A tryptophan sits in an exposed loop just past a short, glutamate-bearing helix on our target, a putative pterin-4-alpha-carbinolamine dehydratase from Alphaproteobacteria. A nanobody of 113 residues is modelled against that helix and loop.

Target sequence: MYKKLNLEELLTTLSGWQEVDGREAIYKKITFKDFDEAFKAMIKIAEKAQQMNHHPEWFNVYNKLEITLTTHDAGGVTSYDQELASFIDAVCN

Starting nanobody: QVQLQESGGGLVQAGGSLRLSCAASGNISSIHTIGWYRQAPGKEREFVAAIFRSGRTYYADSVKGRFTISRDNAKNTVYLQMNSLKPEDTAVYYCASNGGEYWGQGTQVTVSS

Predicted complex (target, then binder):
Amino acid sequence: MYKKLNLEELLTTLSGWQEVDGREAIYKKITFKDFDEAFKAMIKIAEKAQQMNHHPEWFNVYNKLEITLTTHDAGGVTSYDQELASFIDAVCN
Amino acid sequence: QVQLQESGGGLVQAGGSLRLSCAASGNISSIHTIGWYRQAPGKEREFVAAIFRSGRTYYADSVKGRFTISRDNAKNTVYLQMNSLKPEDTAVYYCASNGGEYWGQGTQVTVSS
């Protein structure tokens, strides 16, 4: 069960994530060395997302990955978004 | 790249006030949040206050009502007005962009009883 979070508070605990104009969501763009590295990261993120049953909104072109996290049922950001964001930072850093 | 420089720290008696400044330079357009954090000896760094690009502010419970964060966009500077200071506020204060992407060097605040 997720816990709804304050967007501003969450953003103070995450490095490099930013607010999304007009949405209760957090966003990050990551540039990898090449497609192979981007795709490897996406595979790891997909596995985690499936384990959590919580999936990102994301877009990939070659070595660039844009990720937006929100919890639609909550109308905002939750502990699920915090957990997935932290995981993404761990595998992409 | 973003550079952050703190100033305004010092020694002050309990109950006194200080105003810290965080001057930003470099890629200013990439900054969506400036926050203040502090670290006392032997303790983990903790969040103090933040101001977002929208102008919204957010404060740790321990400083709410005593500290005020504000921004001067013309000077690319964020201020932390610290009133009613307590010995427990003694720490090195750091400003950081975007939740910790870039950090300043820190400024010492010492509150004597």

All structures and binding changes here come from a computer's predictions for each variant, and none is measured. Numbering is sequential along each chain, without an antibody scheme. Every substitution is in the nanobody, and each step is compared with the running best.

At the outset, the binder's Phe52, Arg56 and Tyr58 in CDR2 face the target's helix, along with Tyr37 and Phe47 in the framework. His32 in CDR1, and Asn98 and Glu101 in CDR3, meet the target loop around Trp17.

## Step 1: Positions 32, 52 and 53

Problem: Do histidine 32 to serine, phenylalanine 52 to histidine and arginine 53 to asparagine compromise recognition of the target?

Solution: Yes, predicted recognition suffers. His32 normally rests against target Gln18 and Phe52 against target Glu8 and Leu11, while Arg53 only grazes the loop. The variant has no reliable placement, and we cannot single out a culprit.

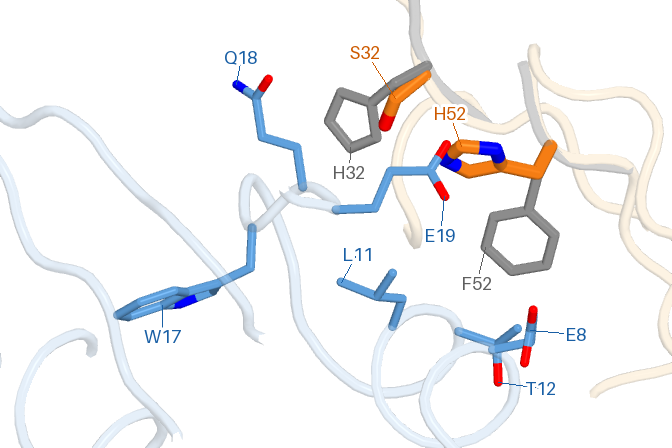
Phenylalanine 52 to histidine and histidine 32 to serine, overlaid on the earlier pose near target Glu8, Leu11 and Gln18, with old side chains gray, new ones orange and target residues blue. Each close-up shows one of several predicted models, with close polar atoms joined by dashes; the discussion ignores those that don't recur across predictions.

## Step 2: Positions 52, 54 and 101

Problem: Where does a variant with phenylalanine 52 to leucine, serine 54 to proline and glutamate 101 to leucine land relative to the running best?

Solution: Below it, by prediction, with no dependable pose. Leucine lacks the flat face of Phe52, proline constrains CDR2, and Glu101 no longer lies against target Gly16. Any of these could matter.

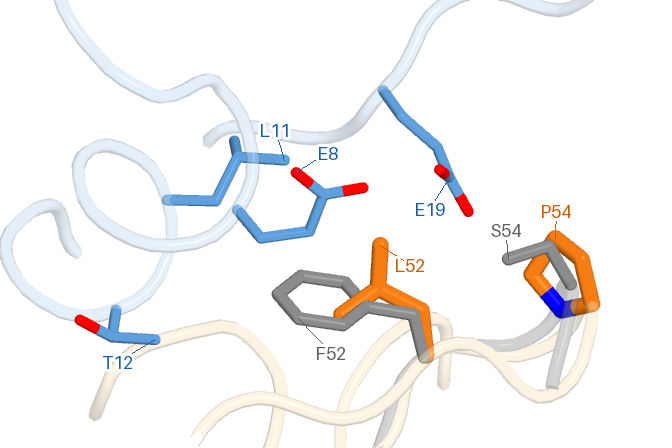
Phenylalanine 52 to leucine and serine 54 to proline, overlaid on the earlier pose near target Leu11 and Glu19.

## Step 3: Position 32

Problem: If we introduce histidine 32 to tyrosine, should we expect the binder to improve?

Solution: No, expect a decline. The model cannot place this variant confidently. Tyrosine's larger ring may not fit where histidine meets target Gln18.

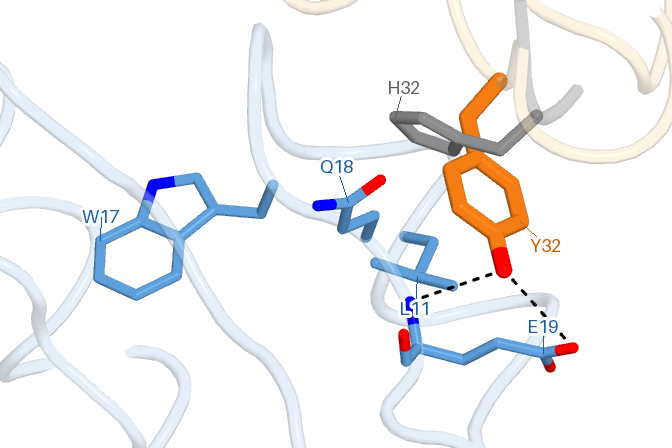
Histidine 32 to tyrosine beside target Trp17 and Gln18.

## Step 4: Position 100

Problem: Would you expect glycine 100 to leucine to help this binder engage the target?

Solution: No, it is predicted to hinder engagement. Gly100 in CDR3 only brushes target Ser15, and the variant finds no convincing pose, so the contacts offer no explanation.

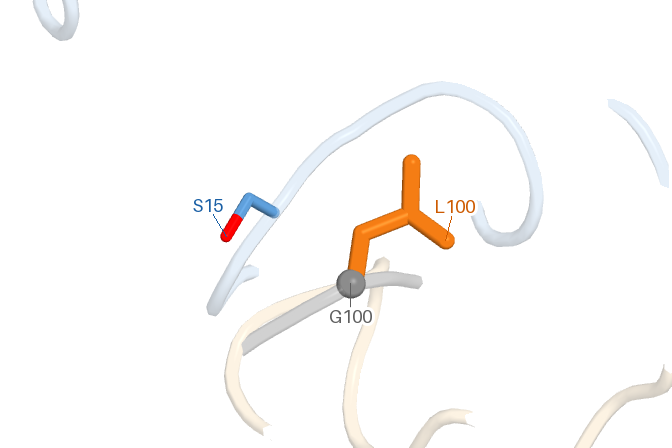
Glycine 100 to leucine, overlaid on the earlier pose near target Ser15.

## Step 5: Positions 53, 58 and 99

Problem: Do arginine 53 to leucine, tyrosine 58 to lysine and glycine 99 to leucine compromise recognition?

Solution: Yes, modelled recognition weakens and the pose becomes uncertain. Tyr58 had packed against target Glu8 and Glu9, hydrogen bonding to the latter. Gly99 skims the end of the target helix, where leucine might crowd, but the effects cannot be separated.

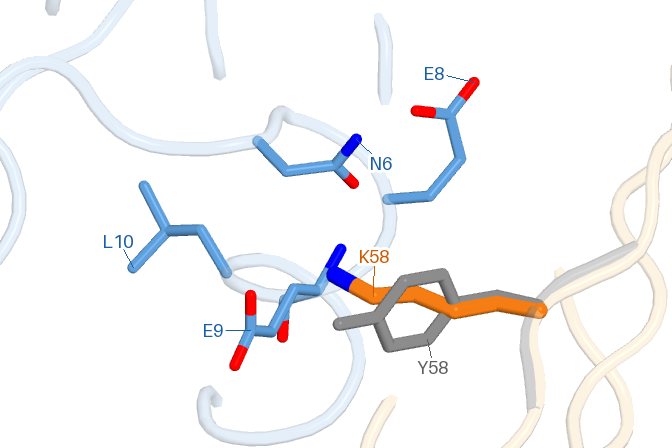
Tyrosine 58 to lysine, overlaid on the earlier pose near target Glu8 and Glu9.

## Step 6: Positions 33, 54 and 56

Problem: Where do threonine 33 to histidine, serine 54 to lysine and arginine 56 to lysine put the design relative to the running best?

Solution: Above it in the prediction, and all three carry forward. Lys56 keeps arginine's salt bridge to target Glu8 and adds packing there. His33, in CDR1, lightly touches target Leu11 and Trp17, where threonine had no steady contact. Position 54 shifts from grazing target Glu19 to grazing Asp21.

Elsewhere, the binder's Gly100 gains a backbone hydrogen bond to target Ser15, while Tyr58 stops packing against target Glu8. Extra positive charge plausibly suits this acidic surface, though the credit belongs to the trio.

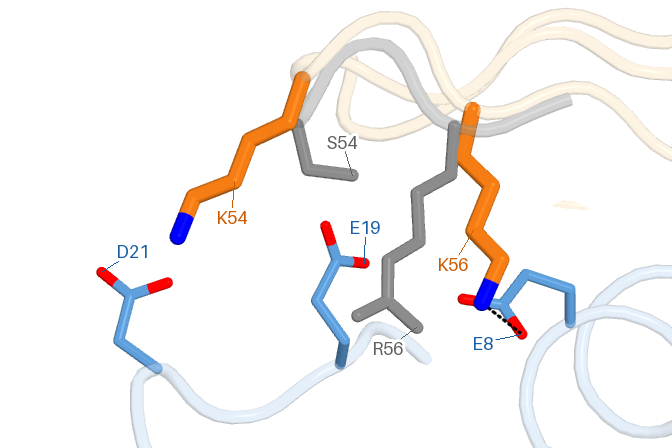
Arginine 56 to lysine and serine 54 to lysine with target Glu8, Glu19 and Asp21.

## Step 7: Position 101

Problem: If we introduce glutamate 101 to alanine, should we expect an improvement?

Solution: No, a decline is expected. Alanine hardly reaches target Gly16, which glutamate covered. The binder's Phe52 gains packing and Tyr58 switches its hydrogen bond from target Glu9 to Glu8, but bonds to target Gln18 and Ser15 disappear. Glutamate may help seat the binder on the loop.

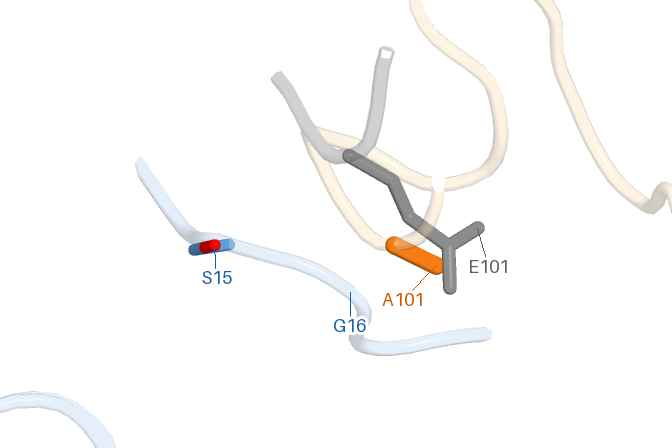
Glutamate 101 to alanine beside target Ser15 and Gly16.

## Step 8: Position 52

Problem: Would you expect phenylalanine 52 to arginine to help engagement?

Solution: No, it should hinder predicted engagement severely, leaving no trustworthy pose. Arginine looks tempting near target Glu8, but the phenyl ring also covers target Leu11, probably a poor neighbour for a charge.

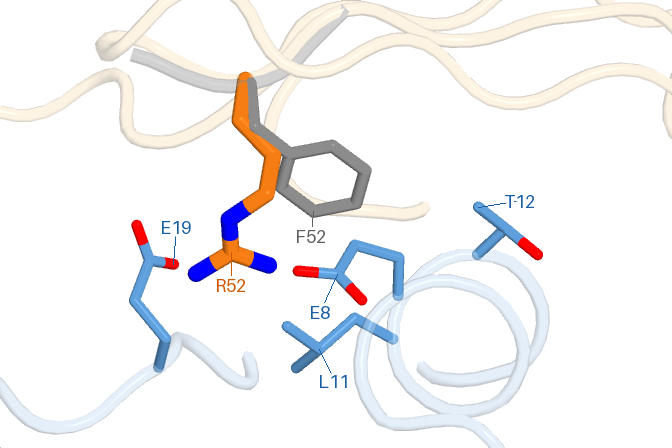
Phenylalanine 52 to arginine, overlaid on the earlier pose near target Glu8 and Leu11.

## Step 9: Position 52 again

Problem: Does phenylalanine 52 to tyrosine compromise recognition?

Solution: Yes, predicted recognition falls sharply, and the placement is again unreliable. Tyrosine adds only a hydroxyl, which suggests that the spot against target Glu8 and Leu11 tolerates little extra length or polarity.

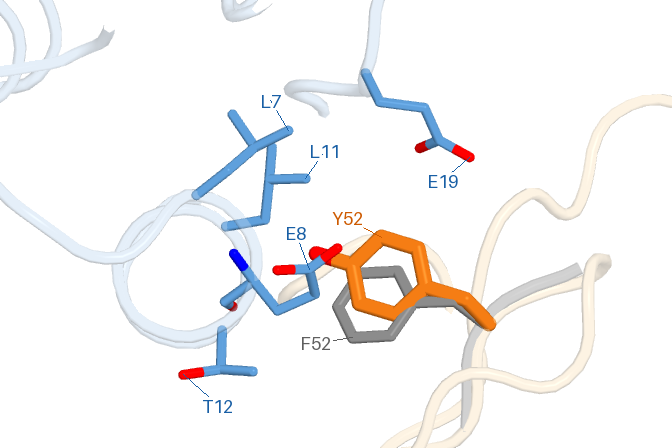
Phenylalanine 52 to tyrosine, overlaid on the earlier pose near target Glu8, Leu11 and Thr12.

## Step 10: Position 58

Problem: Where does the tyrosine 58 to threonine variant land relative to the running best?

Solution: Above it, as computed, so Thr58 stays. Tyrosine's hydrogen bond and packing with target Glu9 give way to light touches on target Glu8, Glu9 and Thr12. These thinner contacts do not explain the gain, although a smaller residue may let the helix settle more comfortably.

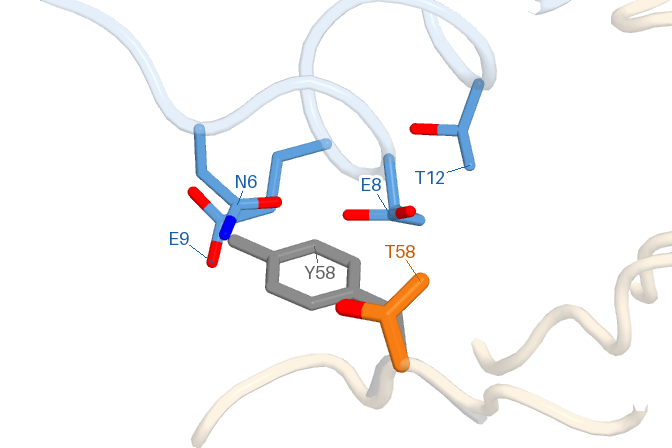
Tyrosine 58 to threonine beside target Glu8, Glu9 and Thr12.

## Step 11: Position 98

Problem: If we introduce asparagine 98 to serine, should we expect the binder to improve?

Solution: No, expect a steep decline. Serine preserves the backbone hydrogen bond with target Gly16 and even packs against it. However, two bonds that the running best now shows are lost: binder His33 to the backbone of target Leu11, and binder Lys54's salt bridge to target Asp21. Asparagine may support the wider binding geometry.

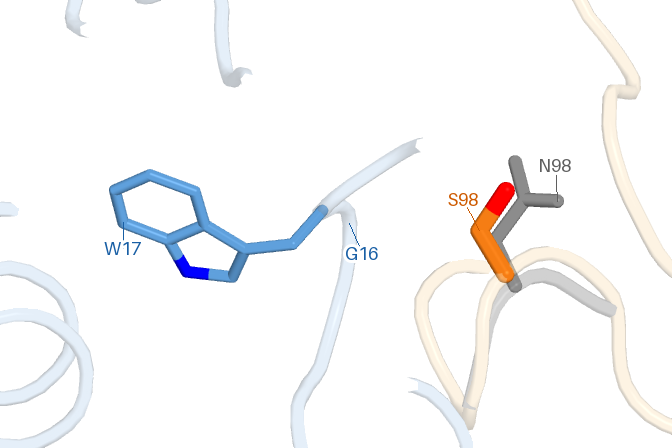
Asparagine 98 to serine beside target Gly16 and Trp17.

## Step 12: Position 56

Problem: Would you expect lysine 56 to arginine, restoring the original residue, to help engagement?

Solution: No, it is predicted to hinder engagement greatly. The salt bridge to target Glu8 survives, but the packing against it goes. Lysine's slimmer tip may fit better, though that small contact change hardly accounts for so large a drop.

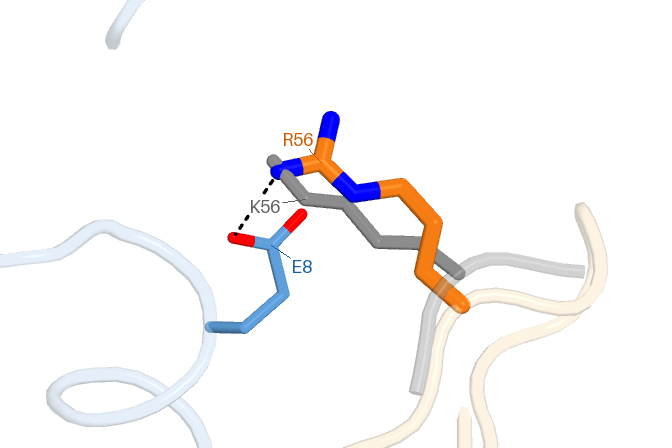
Lysine 56 to arginine beside target Glu8.

## Step 13: Position 54

Problem: Does lysine 54 to valine compromise recognition?

Solution: Yes, predicted recognition declines. Short, uncharged valine cannot replace the salt bridge to target Asp21 and makes no steady contact. Lysine's reach and charge both seem useful.

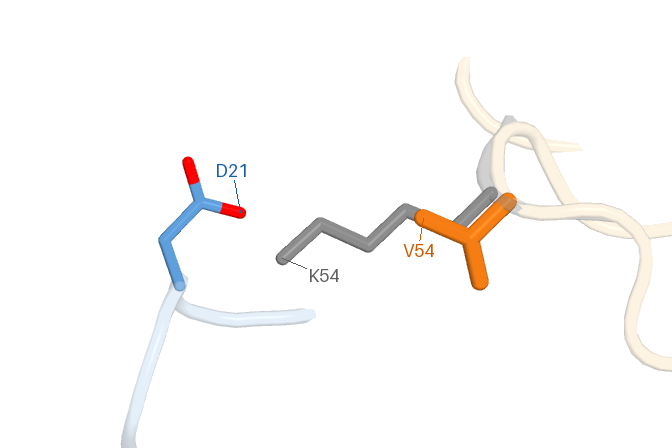
Lysine 54 to valine near target Asp21.

## Step 14: Positions 32, 33 and 101

Problem: Where does a variant with histidine 32 to tyrosine, histidine 33 to glutamate and glutamate 101 to serine land?

Solution: Far below the running best in the model, without a credible pose. The original residues hydrogen bond to target Gln18, Leu11 and Ser15, respectively. Tyr32 already fared poorly alone, and Glu33 brings negative charge toward an acidic site, but their shares are unknown.

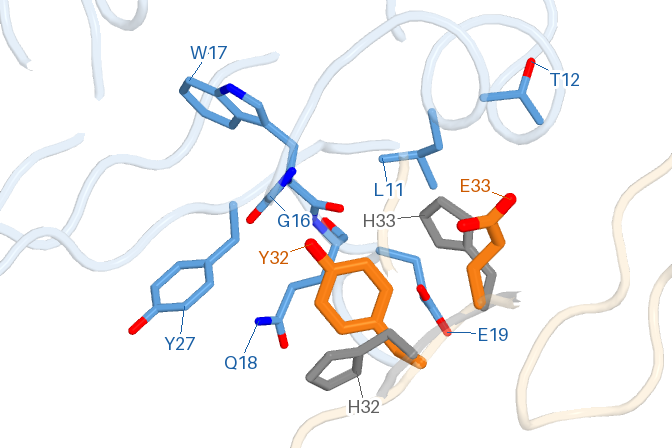
Histidine 32 to tyrosine and histidine 33 to glutamate, overlaid on the earlier pose near target Leu11, Trp17 and Gln18.

## Step 15: Positions 54, 98 and 99

Problem: If we introduce lysine 54 to arginine, asparagine 98 to aspartate and glycine 99 to lysine, should we expect an improvement?

Solution: No, a large decline is expected, and no pose is secure. Arginine could in principle still pair with target Asp21. The other substitutions put charges where the binder hugs target Gly16 and the helix end, a plausible but unisolated cause.

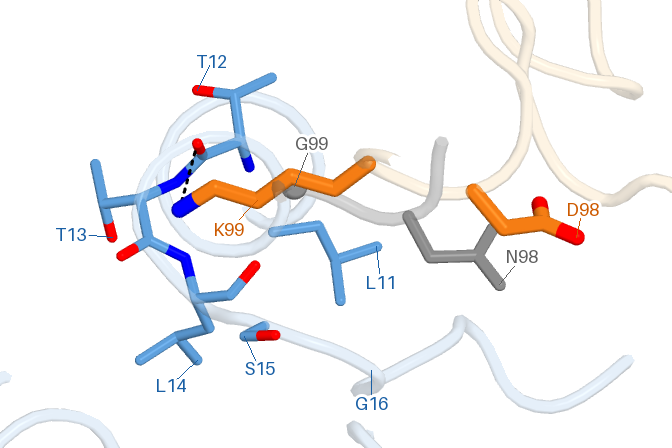
Glycine 99 to lysine and asparagine 98 to aspartate near target Leu14, Ser15 and Gly16.

## Step 16: Position 100 again

Problem: Would you expect glycine 100 to leucine to help the present running best engage the target?

Solution: Yes, it is predicted to help, and Leu100 is kept. Where glycine brushed target Ser15, leucine packs against target Thr13, Leu14 and Ser15 and forms a backbone hydrogen bond with Leu14. Binder Asn98 adds packing against target Gly16, although His33 and Glu101 lose their hydrogen bonds to the target.

This same substitution lost ground in step 4. The intervening changes may have steadied the pose enough for leucine to use this surface.

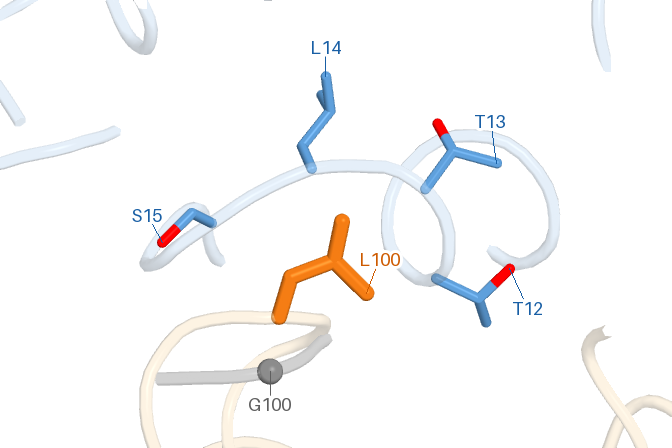
Glycine 100 to leucine beside target Thr13, Leu14 and Ser15.

## Step 17: Positions 52, 98 and 99

Problem: Do phenylalanine 52 to tyrosine, asparagine 98 to lysine and glycine 99 to tyrosine compromise recognition?

Solution: Yes, modelled recognition drops heavily, with no clear placement. Tyr52 was already costly alone. The other two add bulk close to target Gly16 and the helix end, which may compound the problem.

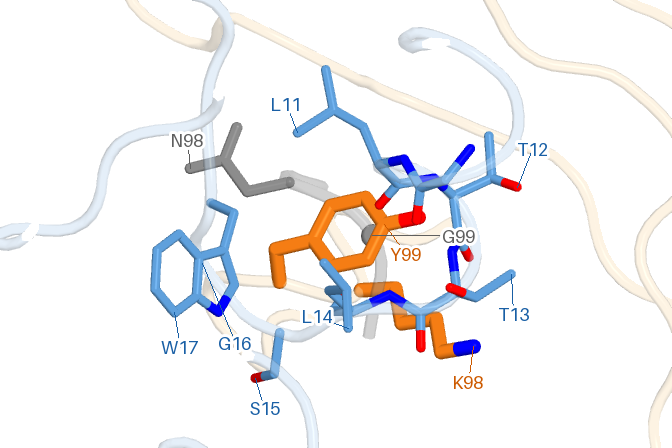
Glycine 99 to tyrosine and asparagine 98 to lysine, overlaid on the earlier pose near target Thr12, Leu14 and Gly16.

## Step 18: Position 101 again

Problem: Where does the glutamate 101 to histidine variant land relative to the running best?

Solution: Below it, by prediction. Histidine keeps the packing against target Gly16 and adds both packing and a hydrogen bond with target Ser15. The richer contacts leave the decline unexplained.

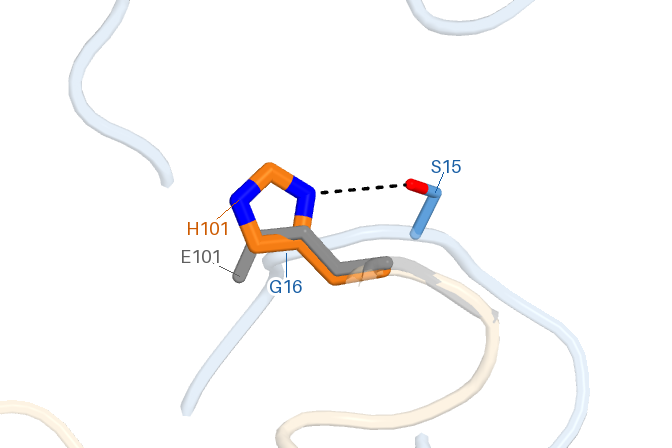
Glutamate 101 to histidine beside target Ser15 and Gly16.

## What this target wants

The best design overall comes from step 16 and carries His33, Lys54, Lys56, Thr58 and Leu100. It is predicted to bind far better than the start, with a confidently modelled interface.

Final nanobody: QVQLQESGGGLVQAGGSLRLSCAASGNISSIHHIGWYRQAPGKEREFVAAIFRKGKTTYADSVKGRFTISRDNAKNTVYLQMNSLKPEDTAVYYCASNGLEYWGQGTQVTVSS

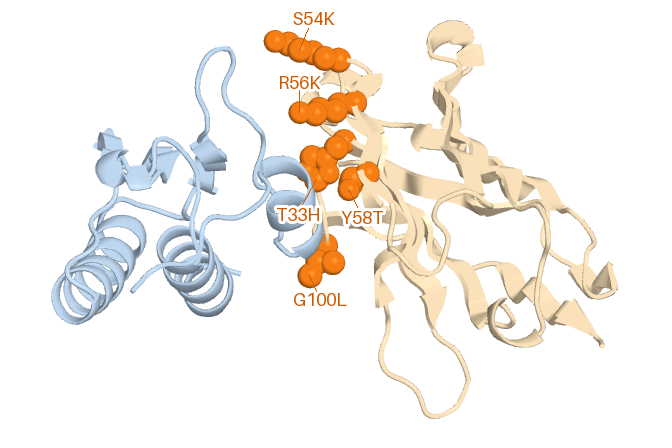
The final complex, with the target pale blue, the binder pale orange and side chains that differ from the start as orange spheres.

Along the helix, the predictions favor Phe52 against target Glu8 and Leu11, with His33 also on Leu11 and a compact threonine at binder position 58. The framework's Tyr37 and Phe47, never varied, hold target Thr12. The acidic residues suit lysines: binder Lys56 for target Glu8 and binder Lys54 for target Asp21.

Along the loop, they favor the binder's His32 at target Gln18, and its Asn98 and Glu101 at target Gly16. Nonpolar Leu100 helps cover target Thr13 to Ser15 once the other substitutions are in place.

In the binder, the predictions argue against polar or charged replacements for Phe52, tyrosine at 32, arginine at 56, valine at 54, serine at 98, and alanine or histidine at 101. Keeping Gly99 is prudent, although it was only ever changed in combination.